# A minibinder against a DUF1330 domain-containing protein

The target is a DUF1330 domain-containing protein from a Dehalococcoidia bacterium.

Target sequence: MAAYVLAQGRVEDREKLNQYLAGAGATLAPHNAKVLAFTEDPEVVEGEVPNNRFVLIEFPDVEMARAWYNSDGYAAVRGLRIESTPGTLVILEGMG

Starting binder: SRVRRRILRTLRRERRRLKRRIRRVKRNGGKKRAINRTKQAILRMQMDLYQAVQDNGGDDEELIQAISDVGLELLDELFAPNQ

In silico complex, binder last:
Amino acid sequence: MAAYVLAQGRVEDREKLNQYLAGAGATLAPHNAKVLAFTEDPEVVEGEVPNNRFVLIEFPDVEMARAWYNSDGYAAVRGLRIESTPGTLVILEGMG
Amino acid sequence: SRVRRRILRTLRRERRRLKRRIRRVKRNGGKKRAINRTKQAILRMQMDLYQAVQDNGGDDEELIQAISDVGLELLDELFAPNQ
């Protein structure tokens, strides 16, 4: 059953985020991940949204999403995202 | 190898294409939507090429680094002030 990573945050350090963006993609391919949506200009339809960066990533299952997040490759770069773009990253199990 | 040479050739072609796109976006005033779509295009180029490396065994660290380096160059250029 597919799993989804939803990452969101507010960009505070463009240079550091660029370093993350340049390196993070290499960590996704070994885990069969597919970036379904990426924006730094979300359309806010309802409510107040403090975050300006959103990423939705599909994985084959929850175990692969966990393996990616905890992989040595992602561990090497994820600090750049956290420091540059405070926010959240959640894993959502798909309904099938 | 043949696959490695094809990936490098594609990377060089995409680098040139995306640099032209960045210059055009900046000439047109650096509009937020166009900058966002250009970031998406850079990510798509990287993901396609990382997938090609993965499909070819996944262990070409120099090629992975080259893709990442081009990505950083393009992102830095997109955000650099006009000169």

All structures and effects on binding here are computed predictions, plausible guesses rather than measurements.

## Helix 2 across the target's strand and helices

The first design combines K39Y and Q40L in binder helix 2, and following these substitutions, predicted binding is reduced. Tyr39 packs against target Leu21, Phe38 and Glu40, but offers Glu40 a hydrogen bond where lysine made a salt bridge. Leu40 still touches target Phe38 but cannot keep glutamine's hydrogen bond to its backbone. Either polar loss could be responsible, and the starting binder remains the parent.

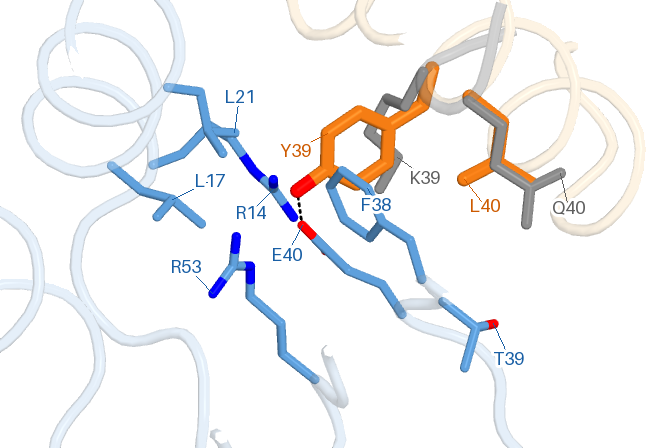
K39Y and Q40L near target Leu21, Phe38 and Glu40, with old side chains in gray, new ones in orange and target residues in blue. The close-ups each come from a single predicted structure, whose polar contacts are dashed; the text goes by what most predictions agree on, which may be fewer bonds.

Next comes L43E, and the predicted verdict is a loss. Leu43 rests on target Phe38, and the glutamate lies against both Phe38 and Leu21, where a carboxylate probably gives up water without finding a partner. Binder Met47 also shifts from target Gly25 and Leu28 to Val35.

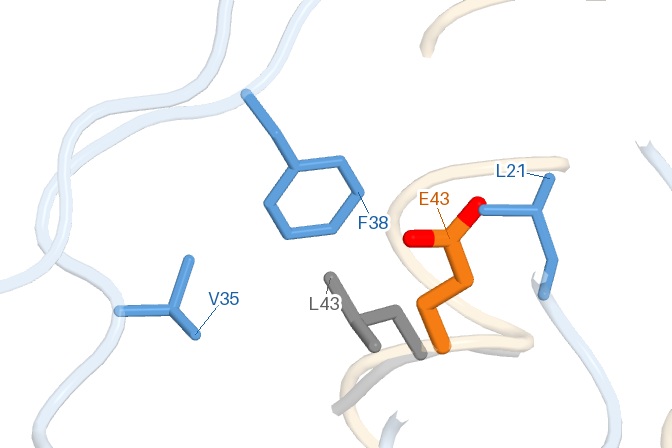
L43E beside target Leu21, Val35 and Phe38.

Together, Q46L and Y50F appear beneficial to modelled binding. Gln46 and Tyr50 both hydrogen-bond to the backbone of target Ala22, and both bonds disappear. Leu46 only grazes target Leu21 and Ala22, while Phe50 keeps the ring against Gly25 and Ala26. Less polar side chains may suit this apolar stretch of helix, though the credit cannot be divided. This design becomes the parent.

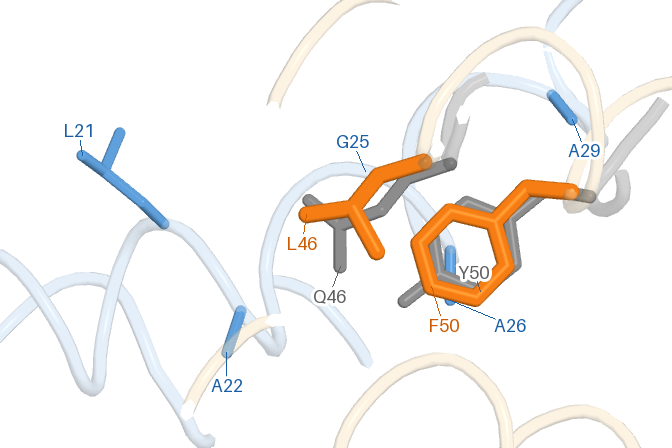
Q46L and Y50F with target Leu21, Ala22, Gly25 and Ala26.

## Helix 3 and the edges of the site

The predicted effect of K39R with L72I is neutral. Arg39 keeps the salt bridge to target Glu40, but its positive charge lies near target Arg53 as well as Arg14. On helix 3, Ile72 retains leucine's contact with target Ala22 and lets go of Asn18 and Gln19. Neither substitution is kept.

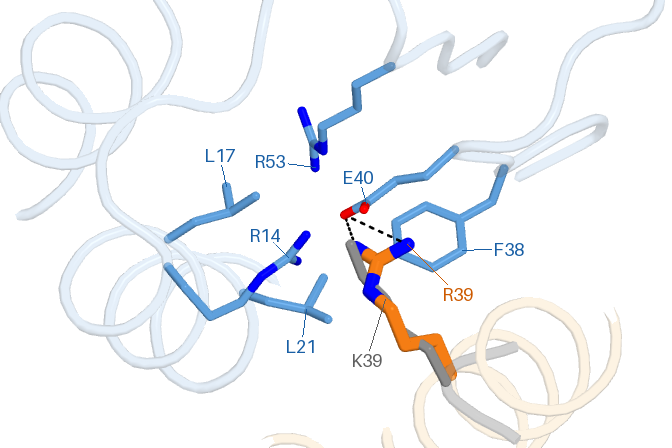
K39R among target Arg14, Phe38, Glu40 and Arg53.

Following L75F, computed binding is essentially unaltered. Like leucine, phenylalanine at this helix 3 position packs against target Asn18 and Leu21, and the backbone hydrogen bond to Asn18 persists. The larger ring finds no new partner, so the tie is unsurprising.

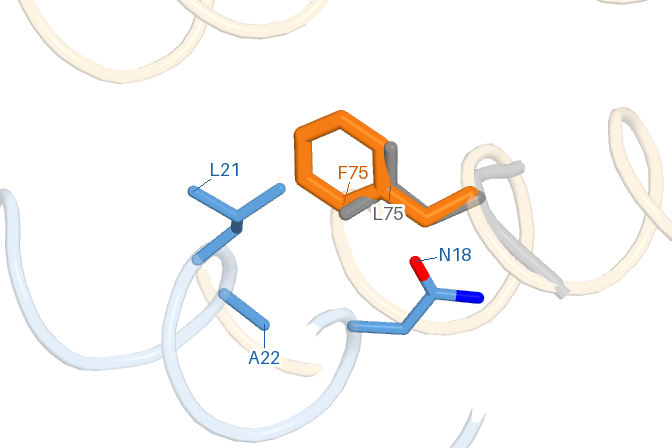
L75F next to target Asn18, Leu21 and Ala22.

For Q54F, farther along helix 2, the predicted verdict is neutral. Glutamine and phenylalanine both lie against target Ala29 and Pro30, where the helix gives way to a loop. This edge seems to offer little reward for extra hydrophobic surface.

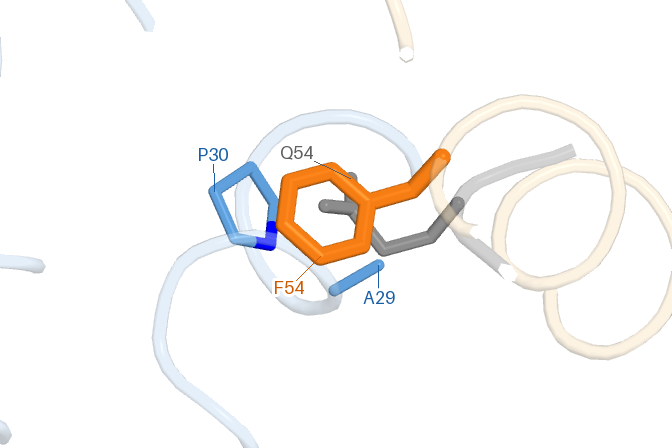
Q54F beside target Ala29 and Pro30.

## The central face of helix 2 and its neighbours

L46S appears inconsequential for predicted binding. Serine has no stable contact with the target, where leucine brushed Leu21 and Ala22, and binder Leu75 loses its backbone hydrogen bond to target Asn18. Leu46 stays in the parent, but its packing probably contributes little.

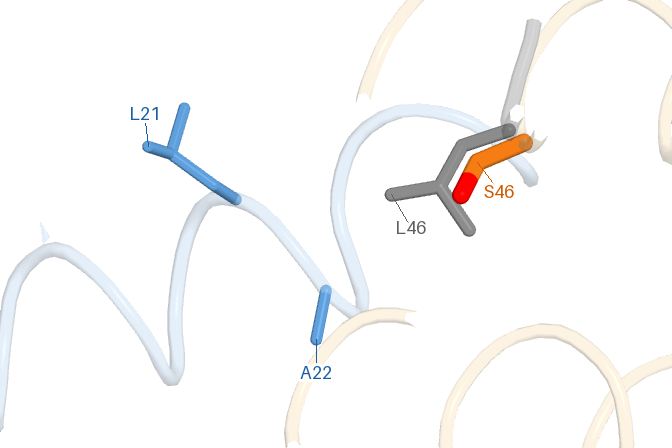
L46S with target Leu21 and Ala22.

The effect of L43Y with F79K on modelled binding is neutral. Tyr43 stays on target Phe38 and touches Val35 in place of Leu21, which leucine reaches in this parent. Lys79 packs against target Arg14 as phenylalanine did, despite its positive charge. Unless their effects cancel, both positions have some latitude.

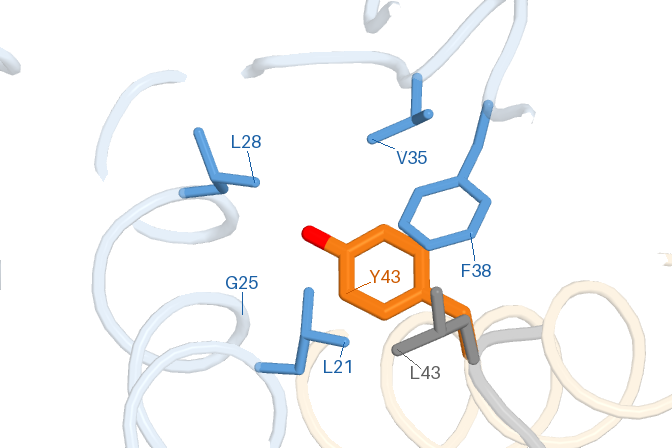
L43Y near target Leu21, Val35 and Phe38.

Following N36K and L46N, predicted binding is reduced. Asn36 hydrogen-bonds to target Thr39 and the Glu40 backbone and packs against Asp41, whereas Lys36 merely skims Thr39. Asn46 hardly reaches target Ala22. Binder Gln40 also loses its bond to the target Phe38 backbone, and binder Met47 leaves Gly25 and Leu28. The broken hydrogen bonds are a plausible cause, although neither substitution is tested alone.

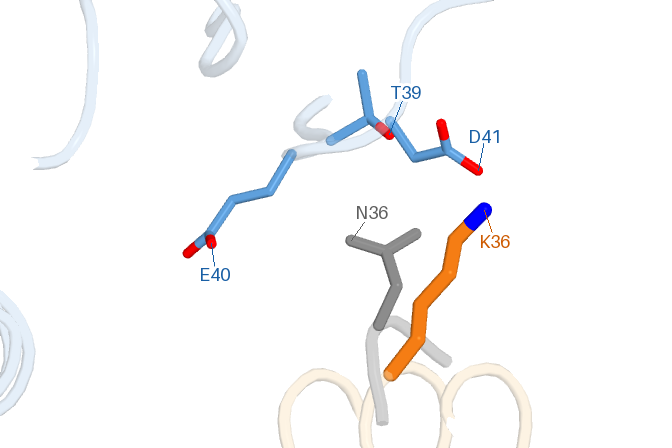
N36K beside target Thr39, Glu40 and Asp41.

The next design pairs L43V with D76T, and the computed verdict is neutral. Valine loses target Leu21 but still covers Phe38. Thr76 gives up aspartate's hydrogen bond to target Asn18, and the backbone bond from binder Leu75 goes too, suggesting that bonds to Asn18 are dispensable.

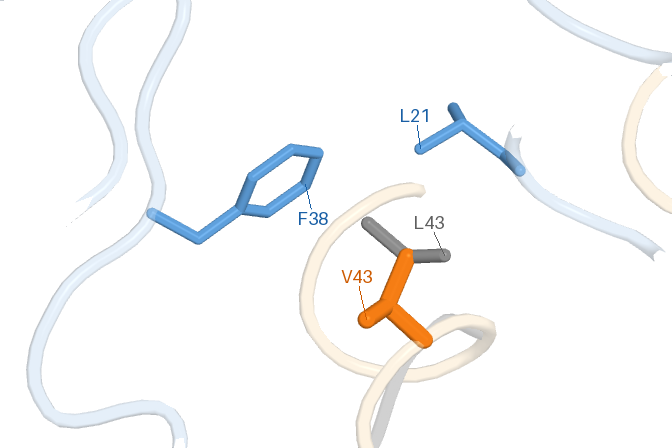
L43V with target Leu21 and Phe38.

## Along the target's helical face

L75V appears to make little difference to predicted binding. The shorter valine keeps leucine's packing against target Asn18 but loses Leu21 and the backbone hydrogen bond. With phenylalanine also accepted, binder position 75 seems indifferent to the size of its hydrophobic side chain.

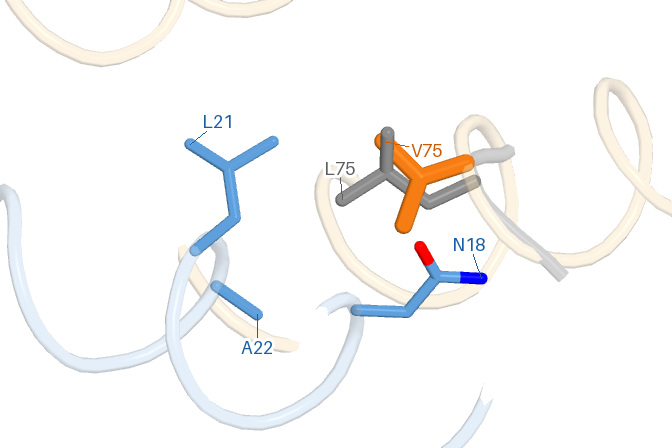
L75V near target Asn18, Leu21 and Ala22.

The predicted effect of K39R with F50K is strongly detrimental. Arg39 reproduces lysine's contacts. Lys50 gains a hydrogen bond to the target Ala22 backbone, but lays a charged side chain over Gly25 and Ala26, and binder Met47 loses target Gly25 and Leu28. Since K39R was tolerated alongside L72I, suspicion falls on partial burial of the Lys50 charge, though this design does not isolate it.

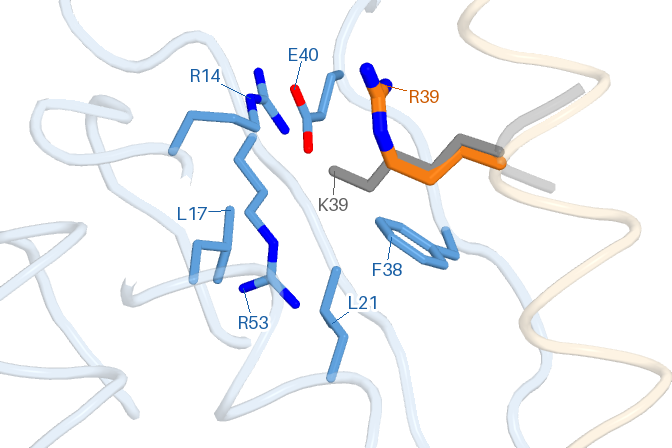
K39R with target Arg14, Phe38 and Glu40.

Following Q51G, modelled binding is about the same. Glutamine and glycine alike make only glancing contact with target Ala29, so there is little to lose at the interface. Glycine generally destabilizes helices, but no cost shows here, and the parent stands.

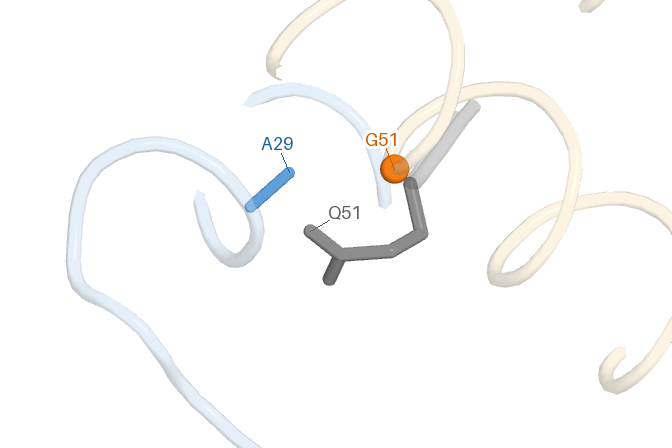
Q51G beside target Ala29.

For M47L, the predicted verdict is a gain. Methionine lies against Gly25 and Leu28 on the target's helix, while leucine packs against Val35 on a strand. A branched, less flexible side chain may settle there at a lower entropic cost. The change of partners alone cannot explain it, because Met47 made the same shift with L43E. Leu47 joins Leu46 and Phe50 in the new parent.

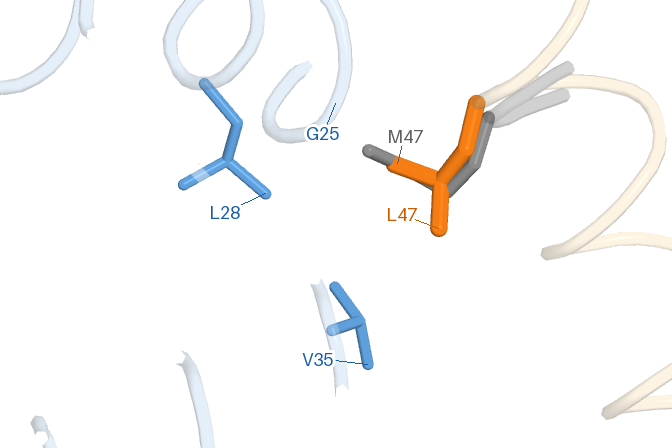
M47L among target Gly25, Leu28 and Val35.

## Helix 2 between target Ala29 and Glu40

N36Q with L43F appears inconsequential for computed binding. Gln36 keeps the hydrogen bond to the target Glu40 backbone while losing Thr39 and Asp41, and Phe43 adds target Val35 to the contact with Phe38. The backbone bond may be sufficient, or the added packing may offset a loss.

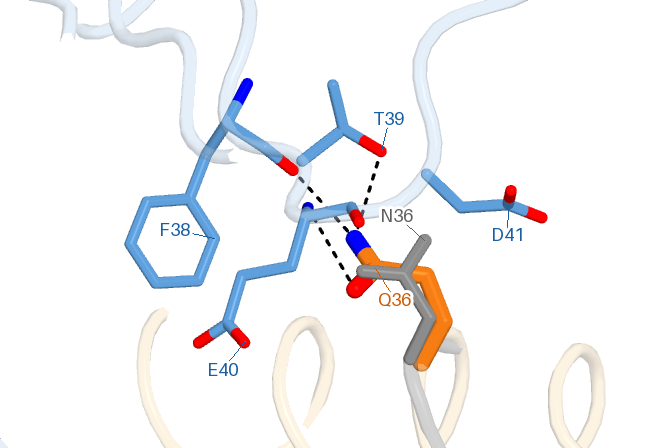
N36Q near target Thr39, Glu40 and Asp41.

The effect of F50H on predicted binding is neutral. Histidine covers target Gly25 and Ala26 as phenylalanine does and adds a hydrogen bond to the Ala26 backbone, while binder Gln51 settles against target Ala29. The bond may only repay the cost of desolvating a more polar ring. Phe50 is retained.

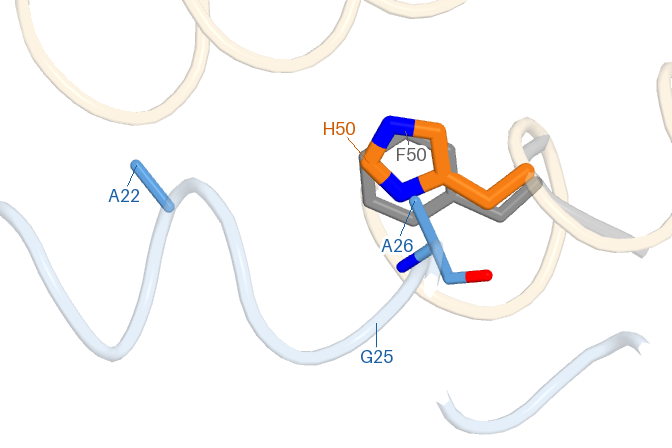
F50H with target Ala22, Gly25 and Ala26.

Following Q51D, expected binding is essentially unchanged. Aspartate, like glutamine, scarcely meets target Ala29, so its charge can presumably remain in water. Elsewhere, binder Lys39 picks up a contact with target Leu21 to no evident benefit.

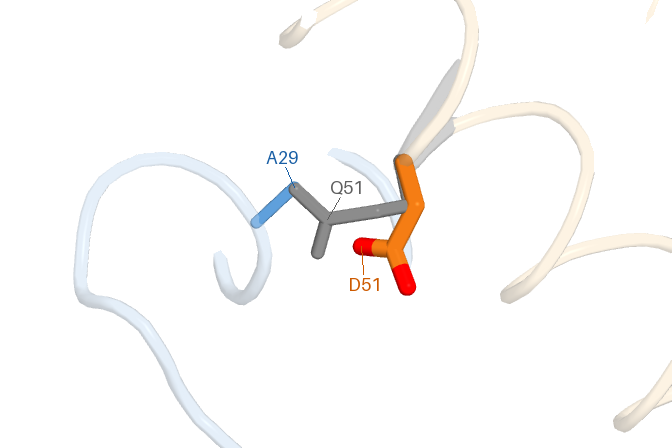
Q51D next to target Ala29.

Next are Q40L and L46R together, and the predicted verdict is a large loss. In the parent, Gln40 bonds to the target Phe38 backbone and Leu46 sits lightly by target Leu21 and Ala22. The new binder cannot be placed reliably on the target, so its contacts offer no explanation. Removing that bond, crowding a large cation against an apolar patch, or both could be to blame.

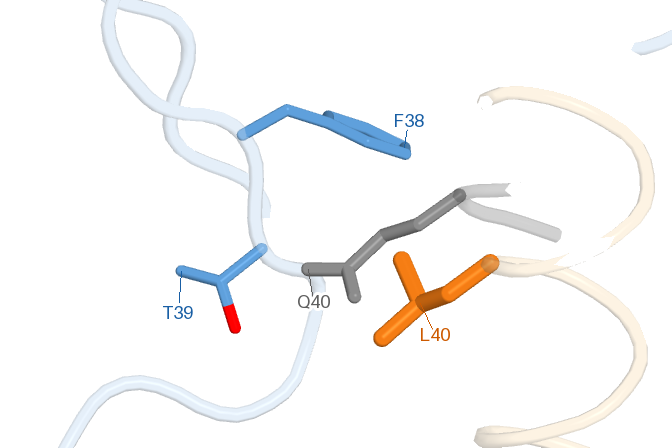
Q40L with target Phe38 and Thr39.

K39L appears beneficial to predicted binding. Lysine forms a salt bridge with target Glu40 but also sits close to the like charge of Arg14. Leucine gives up both interactions and keeps the packing against target Phe38 and Glu40. Binder Leu75 gains contact with target Ala22, and binder Gln40 stops packing against Phe38 while keeping its hydrogen bond. Relief from repulsion and desolvation plausibly outweighs the salt bridge. Tyrosine removed the charge too, but it is bulkier and came with Q40L. K39L is carried forward.

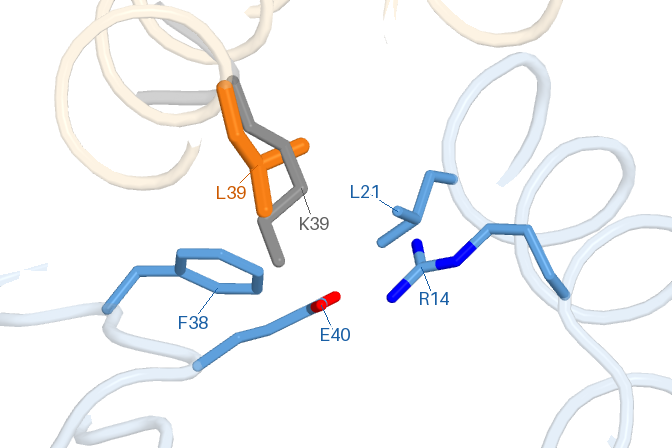
K39L among target Arg14, Leu21, Phe38 and Glu40.

## What the target wants from a binder

The best design carries K39L, Q46L, M47L and Y50F. It is predicted to bind far better than the starting binder, with a confidently modelled interface.

Its sequence: SRVRRRILRTLRRERRRLKRRIRRVKRNGGKKRAINRTLQAILRMLLDLFQAVQDNGGDDEELIQAISDVGLELLDELFAPNQ

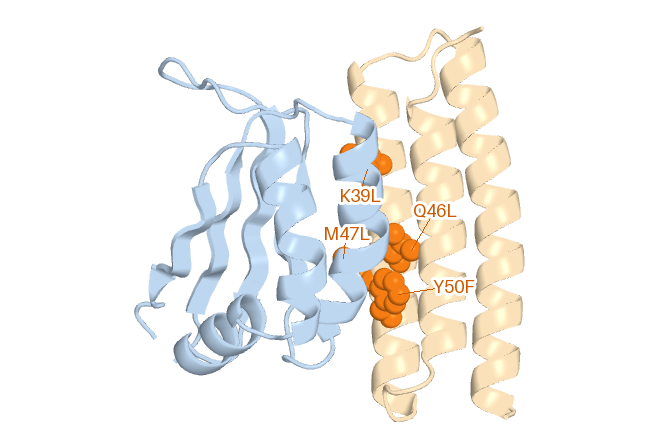
The whole final complex, with the target in pale blue, the binder in pale orange and the side chains that differ from the start as orange spheres.

The predictions favor an apolar stripe along binder helix 2: Leu39 and Leu43 on target Phe38, Leu47 on target Val35, and an uncharged ring at position 50 over target Gly25 and Ala26. The leucines at 39 and 47 have the clearest support, since each is tested alone. Position 43 accepts valine, phenylalanine or tyrosine in paired substitutions, and histidine serves about as well as phenylalanine at 50.

Beside that stripe, they favor amides at binder positions 36 and 40 that hydrogen-bond to the target backbone at Glu40 and Phe38, respectively, although this evidence comes entirely from paired substitutions. Binder Lys32 forms a salt bridge with target Asp41, and binder Ser68 bonds to the target Ala22 backbone, but neither is varied. Binder positions 51 and 54, and 72, 75, 76 and 79 on helix 3, tolerate what is tried without a predicted gain.

The main thing to avoid is charge on the apolar face. Glutamate at binder position 43 weakens predicted binding, lysine at 39 does less well than leucine despite its salt bridge, and the designs with the largest predicted losses include Lys50 or Arg46. An extra hydrogen bond or salt bridge seems worth having here only when its surroundings suit the polar group that makes it.